# Designing a minibinder for a Candida enoyl reductase domain protein

The target was an enoyl reductase (ER) domain-containing protein from Candida.

Target sequence: MTKLTYKRYGFKNGGSPLEIITDSFDFPTDAQGNFIIPKNKILIKIYYASLNPVDYKLKKITYFPPFSLHGIGKDYSGEIVGLGSNVKNFKVGEFVQGFHPGVITDDGTFSQYLLIDTKGLFKTEIATVPQNISLEQAAAWPLVLGTAIKVISDLPIKGKKILVFGGATSVGRYLVQLLQAEKAGEIVVSCSPRSQELVTELGATKIINYRENVLNQVLENVKDKPFDYIFDTWGGNELFPHLKQILVKNGTYHTIVGDDPHSFFTGTSKSFFRTFLSWLHLLDYSYQYVLLGAGGTGWINKAREYVANDDVQIFIDKIYKFEDLNDAIEYNKTGTAQGKLIINVKDFK

Starting binder: DDDDDDDDFFIYLLIFFAFLFFVAQEADEKGDDELKKFALEMLDGFEDLVEKAAEKAEKNGKEFKFGGFSKEQLLELLRFLKSIIKKYFLRR

Here is the predicted structure of the unmutated complex.
């Protein structure tokens, strides 16, 4: 048994500070001194992680188990340093990126090492880093691009009329690019005037100015034809009283924010309720609050192909030292970041 | 596999209840009367939806199921969670 000692962020509960702690794994070693990893797991040396608002929002509700030091972080890039005997699709030394769905597992990507599961409900999404991007970029996209892919789901896109509500948000930028790549017929995008040039370059075919009466602009747009799909990254409920005019019958409304963008827990709860209405067949349309989820279905391989083909642009605002995670959180809360905030784990001693 | 849909439902339900418990706890700490009732109203609304969906299934000659749960299982779970919220977070 050989102890691997490392640093990670931890916290006791939602009311406790987020601090760097020392943790360890105990692994047997083979004749060459390599760690013997549990058969269905992968040991990753984390080089970069990225911050997502859900990280600190979910921290607020993390009170169980009451004596554990909980982990934080979902996005990463790094190097495979150990493989379980059942893992055949990777090699030690490969650079990877992934999404770690650590809601219940008490671990996270703001850590020097991560031991991930390749089976079970909370298995990770992991893929090799494409040659055309850096490891910083590789840590930036998994949650946000994966969410965009989940919002599109298996919906047929070619030739469709689609509203992207909030096209300049992190997920919205990927949605516009994916819809362009998939040959949507019309990509109607709401955004601020400052973002109009950006979203048009990304693939928007028509702009709705969110600084003006959005509902009136949407109602005017659909006089010719209702939307097949609405993908909402902005939030709110102003469109719902008018959905019969705005959305085709049996059309799709997917959201990542929900009914109340100013109250995360109550707004998300209302959106889960509407999702249950849809799943109980009590709506004339398909509605879902999109959760990237705990289990992987291999969406990361589809996402990786878009990245490898240069179909999407990855936006990074700033790279922070590992010890500066709390500063990154405070900056992200301002809502002014121009892209993902990256944490450099690689250089931390 | 069809079991993946049941897994998604289970995760959504877990998070939904966790959010309602957090809302109830914050409401109790802050003395926010509207927020105190929010979690119970959401659970009451969900009970009504289960009843309505079960009636629709019966009219169509179909067995009610939602995420692997029967009508009775869902209602028992919702009533249990409602009782916990009343007992620990909204009691005076």
């Amino acid at each position: 048994m050989t102890k691997l000692t490392y640093k990670r962020y931890g916290f006791k509960n939602g009311g406790s500070p987020l601090e760097i702690i020392t943790d360890s794994f105990d692994f047997p070693t083979d004749a060459q001194g390599n760690f013997i990893i549990p058969k269905n797991k992968i040991l990753i040396k984390i080089y970069y992680a990225s911050l997502n608002p859900v990280d600190y929002k979910l921290k607020k509700i993390t009170y169980f188990p009451p004596f554990s030091l909980h982990g934080i972080g979902k996005d990463y890039s790094g190097e495979i340093v150990g493989l379980g005997s059942n893992v055949k699709n990777f090699k030690v030394g490969e650079f990877v990126q992934g999404f770690h769905p650590g809601v219940i597992t008490d671990d996270g990507t703001f850590s020097q090492y991560l031991l991930i599961d390749t089976k079970g409900l909370f298995k990770t999404e992991i893929a090799t880093v494409p040659q055309n991007i850096s490891l910083e970029q590789a840590a930036a996209w998994p949650l946000v691009l994966g969410t965009a892919i989940k919002v599109i789901s298996d919906l047929p896109i070619k030739g469709k009329k689609i509203l992207v509500f909030g096209g300049a948000t992190s997920v919205g930028r990927y949605l516009v690019q994916l819809l362009q790549a998939e040959k949507a017929g019309e990509i109607v995008v709401s955004c601020s005037p400052r973002s109009q040039e950006l979203v048009t370059e990304l693939g928007a075919t028509k702009i709705i100015n969110y600084r003006e009466n959005v509902l009136n602009q949407v109602l005017e747009n659909v006089k010719d034809k209702p939307f097949d799909y609405i993908f909402d990254t902005w939030g709110g409920n102003e469109l719902f009283p008018h959905l019969k005019q705005i959305l085709v019958k049996n059309g799709t409304y997917h959201t990542i924010v929900g009914d109340d963008p100013h109250s995360f827990f109550t707004g998300t709860s209302k959106s889960f309720f509407r999702t249950f209405l849809s799943w109980l067949h009590l709506l004339d349309y398909s509605y879902q609050y999109v959760l990237l989820g705990a289990g992987g279905t291999g969406w990361i391989n589809k996402a990786r192909e878009y990245v490898a083909n240069d179909d999407v642009q990855i936006f990074i605002d700033k790279i922070y030292k590992f010890e500066d995670l709390n500063d990154a959180i405070e900056y992200n809360k301002t809502g002014t970041a121009q892209g993902k905030l990256i944490i450099n784990v690689k250089d931390f001693k | 596999d069809d079991d993946d849909d049941d897994d998604d439902f289970f995760i959504y339900l877990l998070i939904f209840f966790a959010f309602l418990f957090f809302v109830a706890q914050e409401a109790d700490e802050k003395g926010d009367d509207e927020l105190k009732k929010f979690a119970l109203e959401m659970l009451d609304g969900f009970e009504d939806l289960v009843e309505k969906a079960a009636e629709k299934a019966e009219k169509n000659g179909k067995e009610f199921k939602f995420g692997g749960f029967s009508k009775e299982q869902l209602l028992e779970l919702l009533r249990f969670l409602k009782s916990i919220i009343k007992k620990y977070f909204l009691r005076r």

Every structure and binding outcome here is a prediction from modelling, and none was measured.

## The first helix near target F265

The binder was first changed by F to M at position 19, with about no net effect on predicted binding. The phenylalanine had rested against target F264, F265 and T268. Methionine, also hydrophobic but more flexible, traded target F264 for F272, apparently an even exchange. The starting design stayed.

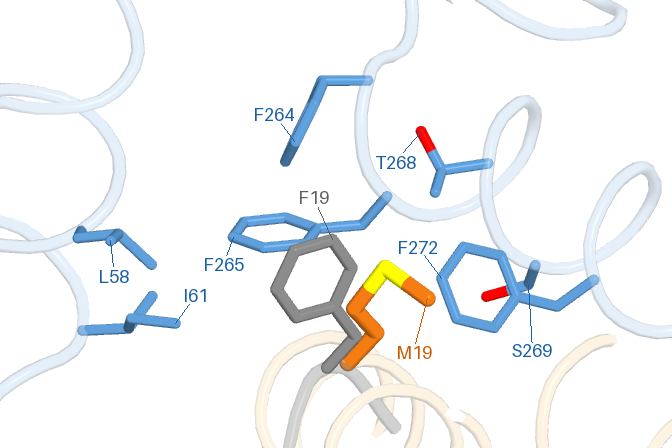
F to M at position 19, with the old side chain gray, the new one orange and target residues, including F264, F265 and F272, blue. In every panel, a dashed line is a polar contact in that particular model; the text goes by what most predictions agree on, which may be fewer bonds.

Next came F to M at position 19, F to Y at position 21 and F to G at position 22, which together improved predicted affinity. Binder M19 kept the original partners, Y21 grazed target I61, and G22 gave up most of the contact with target I61 and F265. Binder Q25 gained a hydrogen bond to the backbone of target K60. Removing a bulky ring may have let the helix settle differently, though no single change can take the credit. All three were carried forward.

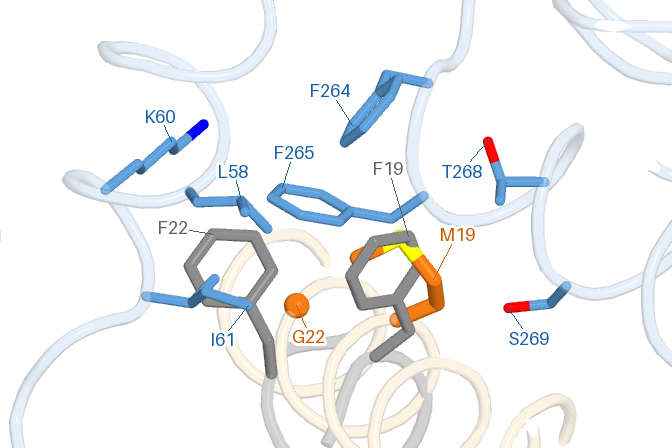
F to M at position 19 and F to G at position 22, near target K60, I61 and F265.

## The second helix and target F273 to L282

Versus the best design so far, a variant with M to V at position 19, Y to F at position 21 and L to I at position 49 was predicted to be a far weaker binder. Binder L49 had lain against target F273, L277 and L280, but the variant could not be placed reliably, leaving no contacts to compare. Valine and isoleucine branch close to the backbone and suit helices less well, which may have contributed.

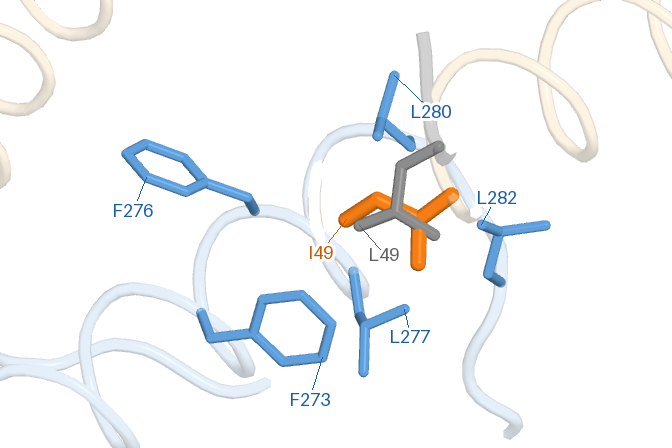
L to I at position 49, near target F273, L277 and L280.

What F to D at position 46 and L to E at position 49 did was sharply reduce predicted binding. Again, no dependable bound arrangement emerged. Binder F46 had covered target F276, beside the greasy patch under binder L49. Burying carboxylates there without positive partners would probably be costly.

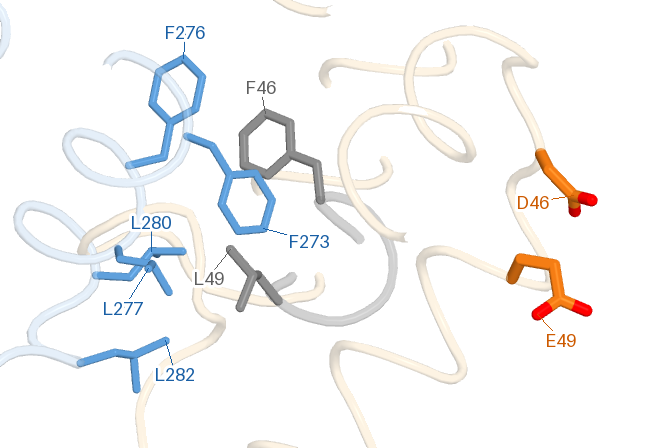
F to D at position 46 and L to E at position 49, laid onto the earlier design's pose near target F273, F276 and L280.

The variant with A to S at position 53 was expected to leave the binder much less able to bind. Both side chains touched target L280. Some hydrophobic contacts appeared elsewhere, while binder Q25 lost its bond to target K60. A hydroxyl may sit poorly against leucine, but the contacts do not readily explain so large a loss.

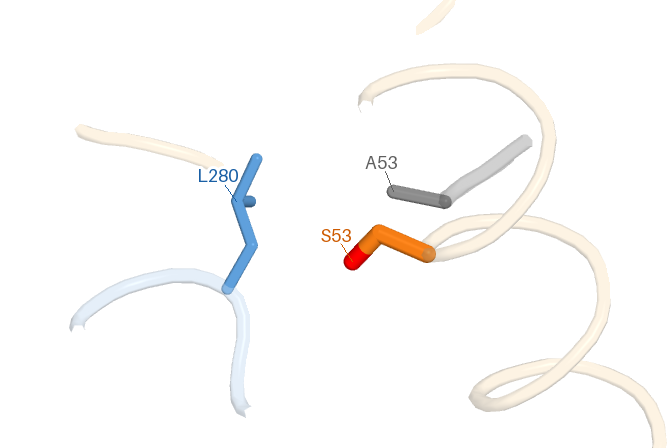
A to S at position 53, beside target L280.

## Around target F272 and T266

Changing I to M at position 15 gave a large gain in predicted affinity. This first-helix position touched target F272 and L291 both before and after, and binder M19 now reached F272 as well. Unbranched methionine may fit that surface more comfortably, and it favors a helix more than isoleucine does. This became the best design so far.

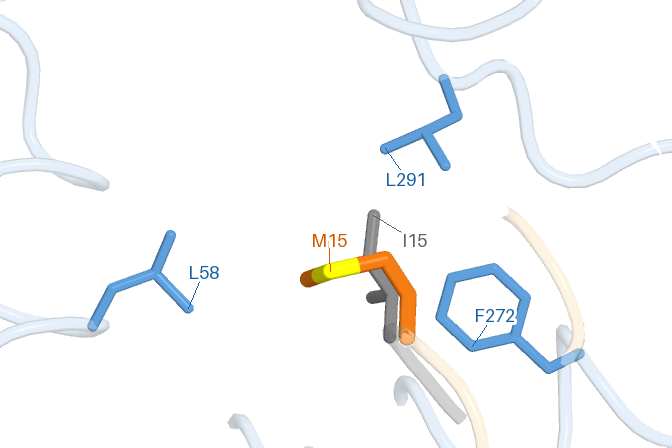
I to M at position 15, with target L58, F272 and L291.

The binder was then changed by F to E at position 9, F to M at position 38 and K to D at position 56, and predicted binding was impaired. Binder E9 kept target W279 but lost F276. On the second helix, M38 held target T266 but lost S269 and K270, and D56 gave up a faint contact with target H281. Reduced aromatic coverage plausibly outweighed the contacts gained elsewhere.

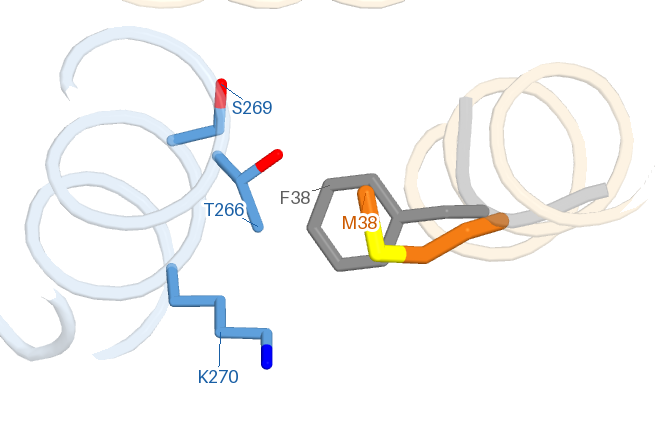
F to M at position 38, with target T266, S269 and K270.

## Along both helices

Combining A to Y at position 18, F to L at position 38 and L to D at position 49 greatly weakened predicted affinity. Position 18 switched from target F64 to I104, and binder L38 only brushed target T266 and K270. Binder D49 lost target F273, F276 and L280, lying against L277 and L282. A charge among leucines is a likely liability, although the other changes could share the blame.

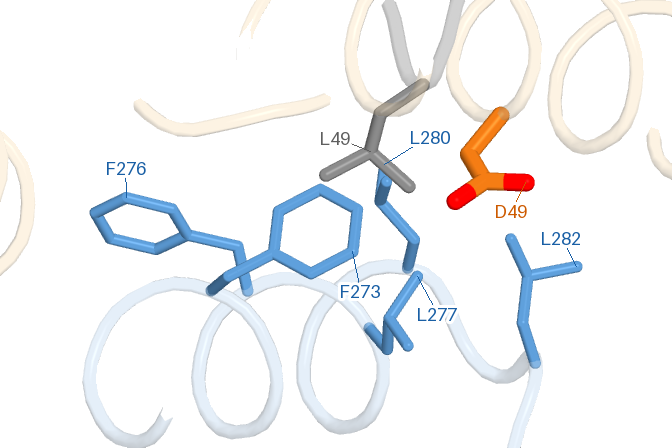
L to D at position 49, with target F273, L277, L280 and L282.

Against the best design so far, the variant with D to E at position 8 and L to A at position 49 was predicted to be the stronger binder. Binder D8 had hydrogen-bonded to the backbone of target G295. Glutamate, one carbon longer, formed a salt bridge with target K150 and nestled against W279, A294 and G295. Binder A49 only skimmed the target's leucines, while Q25 gained contact with target I61 and hydrogen bonds to T62.

The extra reach is a tempting explanation, but neither change was tested alone. Evidently position 49 could do without a large side chain in this setting. Both changes were kept.

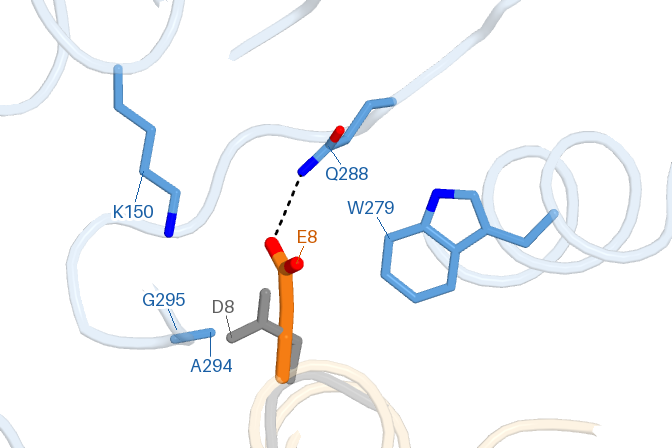
D to E at position 8, with target K150, W279, A294 and G295.

## The target's loops

The basic effect of D to F at position 7 and A to K at position 18 was to reduce predicted binding. Binder F7 kept target L121 and added A294, and K18 firmed up a marginal contact with target I61. However, binder E8 lost target A294, and binder F10 and I11 lost target L121. The new ring may have gained its place at its neighbors' expense.

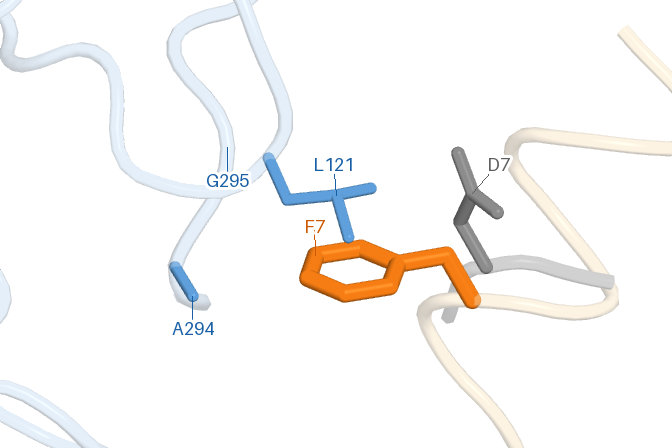
D to F at position 7, with target L121, A294 and G295.

A variant with Q to T at position 25 and K to R at position 56 was expected to be about as able to bind as the best design so far. The shorter threonine lost glutamine's hold on target K60, I61 and T62. Arginine kept lysine's hydrogen bond to the backbone of target H281, leaned on that residue and also bonded to the backbone of L280. Loss and gain may have cancelled, and neither change was kept.

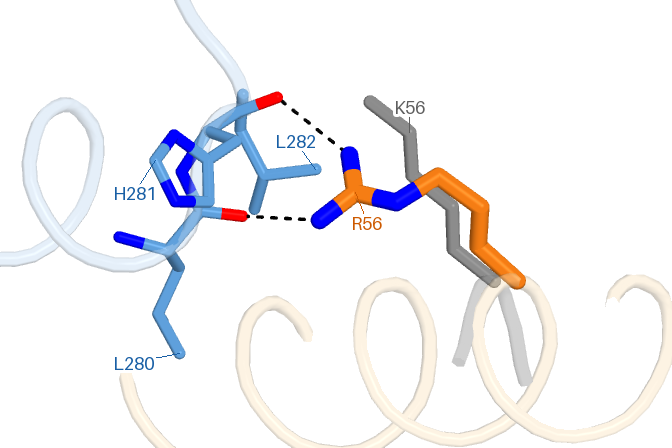
K to R at position 56, with target L280, H281 and L282.

## The aromatic face around target F276

Changing L to E at position 35 and F to Y at position 46 brought a large loss of predicted affinity. Binder E35 turned a glancing contact with target T266 into a hydrogen bond. Binder Y46 kept target F273 and F276 and bonded to the backbone of F273. Yet binder F9 and Y12 both lost target F276, and Y12 also lost T275. Accommodating the new polar groups may have disturbed the first helix's fit.

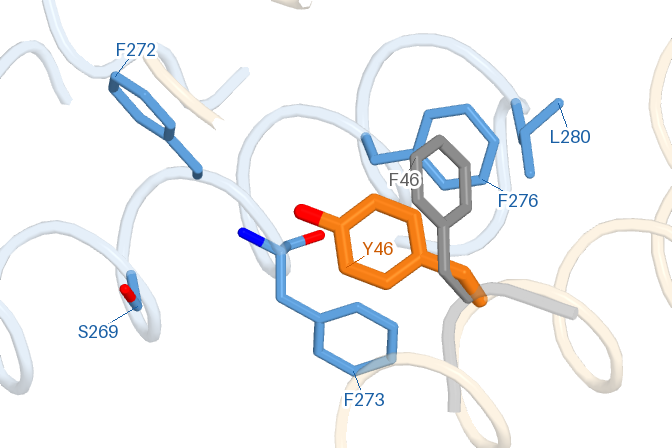
F to Y at position 46, with target F272, F273 and F276.

The binder was next changed by V to H at position 23, Q to N at position 25 and F to L at position 46, and predicted binding fell steeply. Binder H23 added target I61 to its contact with F265, and L46 retained target F273 and F276. Binder N25 lost the hydrogen bonds to target K60 and T62, touching Y63 instead. Binder Y12 and F16 came away from target F276, and Y12 lost its bond to the backbone of L291. Since an earlier variant had shed Q25's bonds without net harm, these central losses are the likelier cause.

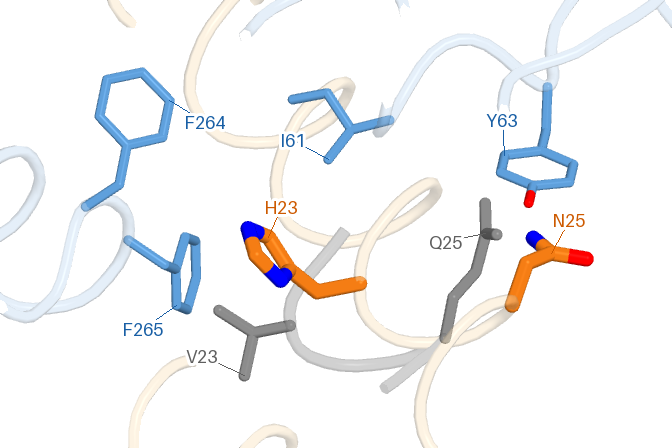
Q to N at position 25 and V to H at position 23, with the old binder laid onto the new pose near target I61, Y63 and F265.

Pairing Y to W at position 12 with Q to K at position 25 greatly weakened predicted affinity. Tyrosine had hydrogen-bonded to target Q288 and the backbones of Y289 and L291. Tryptophan kept the aromatic neighbors but lost those bonds, along with the packing against target L291 and A294. Binder K25 left target K60, I61 and T62 for Y63, and binder F16 lost target F276. The missing tyrosine hydroxyl probably mattered, though its effect was not isolated.

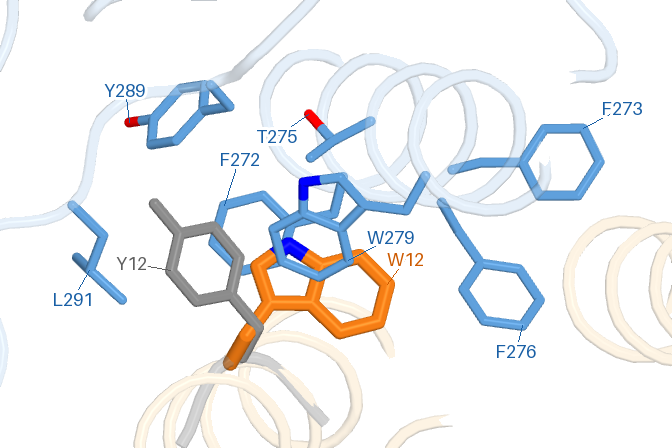
Y to W at position 12, with target F272, F276, W279, Y289 and L291.

Compared with the best design so far, the variant with L to N at position 13 was predicted to bind far more weakly. Asparagine actually touched target F276 more than leucine had. However, binder F9 lost target F276, E8 lost its salt bridge to target K150, and Q25 slipped off target I61. A polar side chain that favors helices poorly may have unsettled the whole first helix.

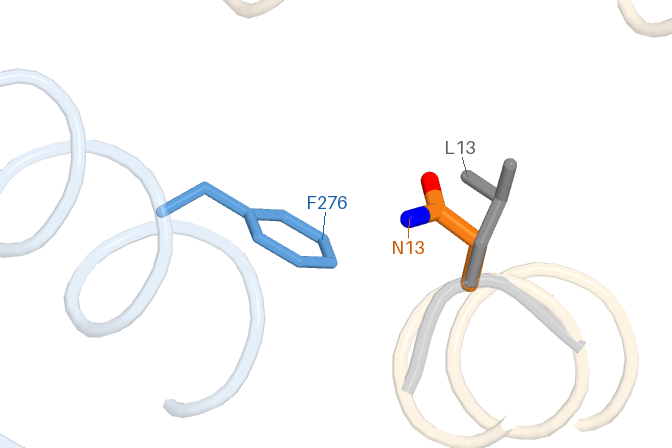
L to N at position 13, beside target F276.

## The whole interface

The best design overall carried D to E at position 8, I to M at position 15, F to M at position 19, F to Y at position 21, F to G at position 22 and L to A at position 49. It was predicted to bind far better than the start, with a confidently modelled interface.

Final binder: DDDDDDDEFFIYLLMFFAMLYGVAQEADEKGDDELKKFALEMLDGFEDAVEKAAEKAEKNGKEFKFGGFSKEQLLELLRFLKSIIKKYFLRR

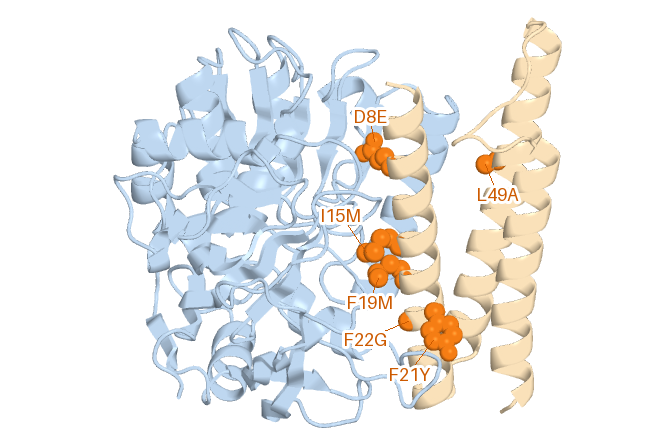
The final complex, with the target pale blue, the binder pale orange and side chains that differ from the start as orange spheres.

The predictions favor a hydrophobic first helix laid along target F265, F272, F276 and W279. In the best design, binder F9, Y12 and F16 supplied the rings, with Y12 also making hydrogen bonds, and M15 and M19 supplied flexible packing. Methionine at 15 was the only change to help on its own. Binder F38, M42, F46 and A53 on the second helix, with loop residues F64 and F66, extended this nonpolar cover from target T266 to L280.

At the edges, the predictions favor long polar side chains that reach a partner: binder E8 to target K150, Q25 to target K60 and T62, and lysine or arginine at 56 to the backbone of target H281. Small residues were accommodated at binder positions 22 and 49.

They disfavor polar replacements at binder positions 13 and 53 and, judging from combined changes, acids at 46 or 49 and smaller residues at 38. Above all, they argue against adding a local contact at the cost of the first helix's fit around target F276.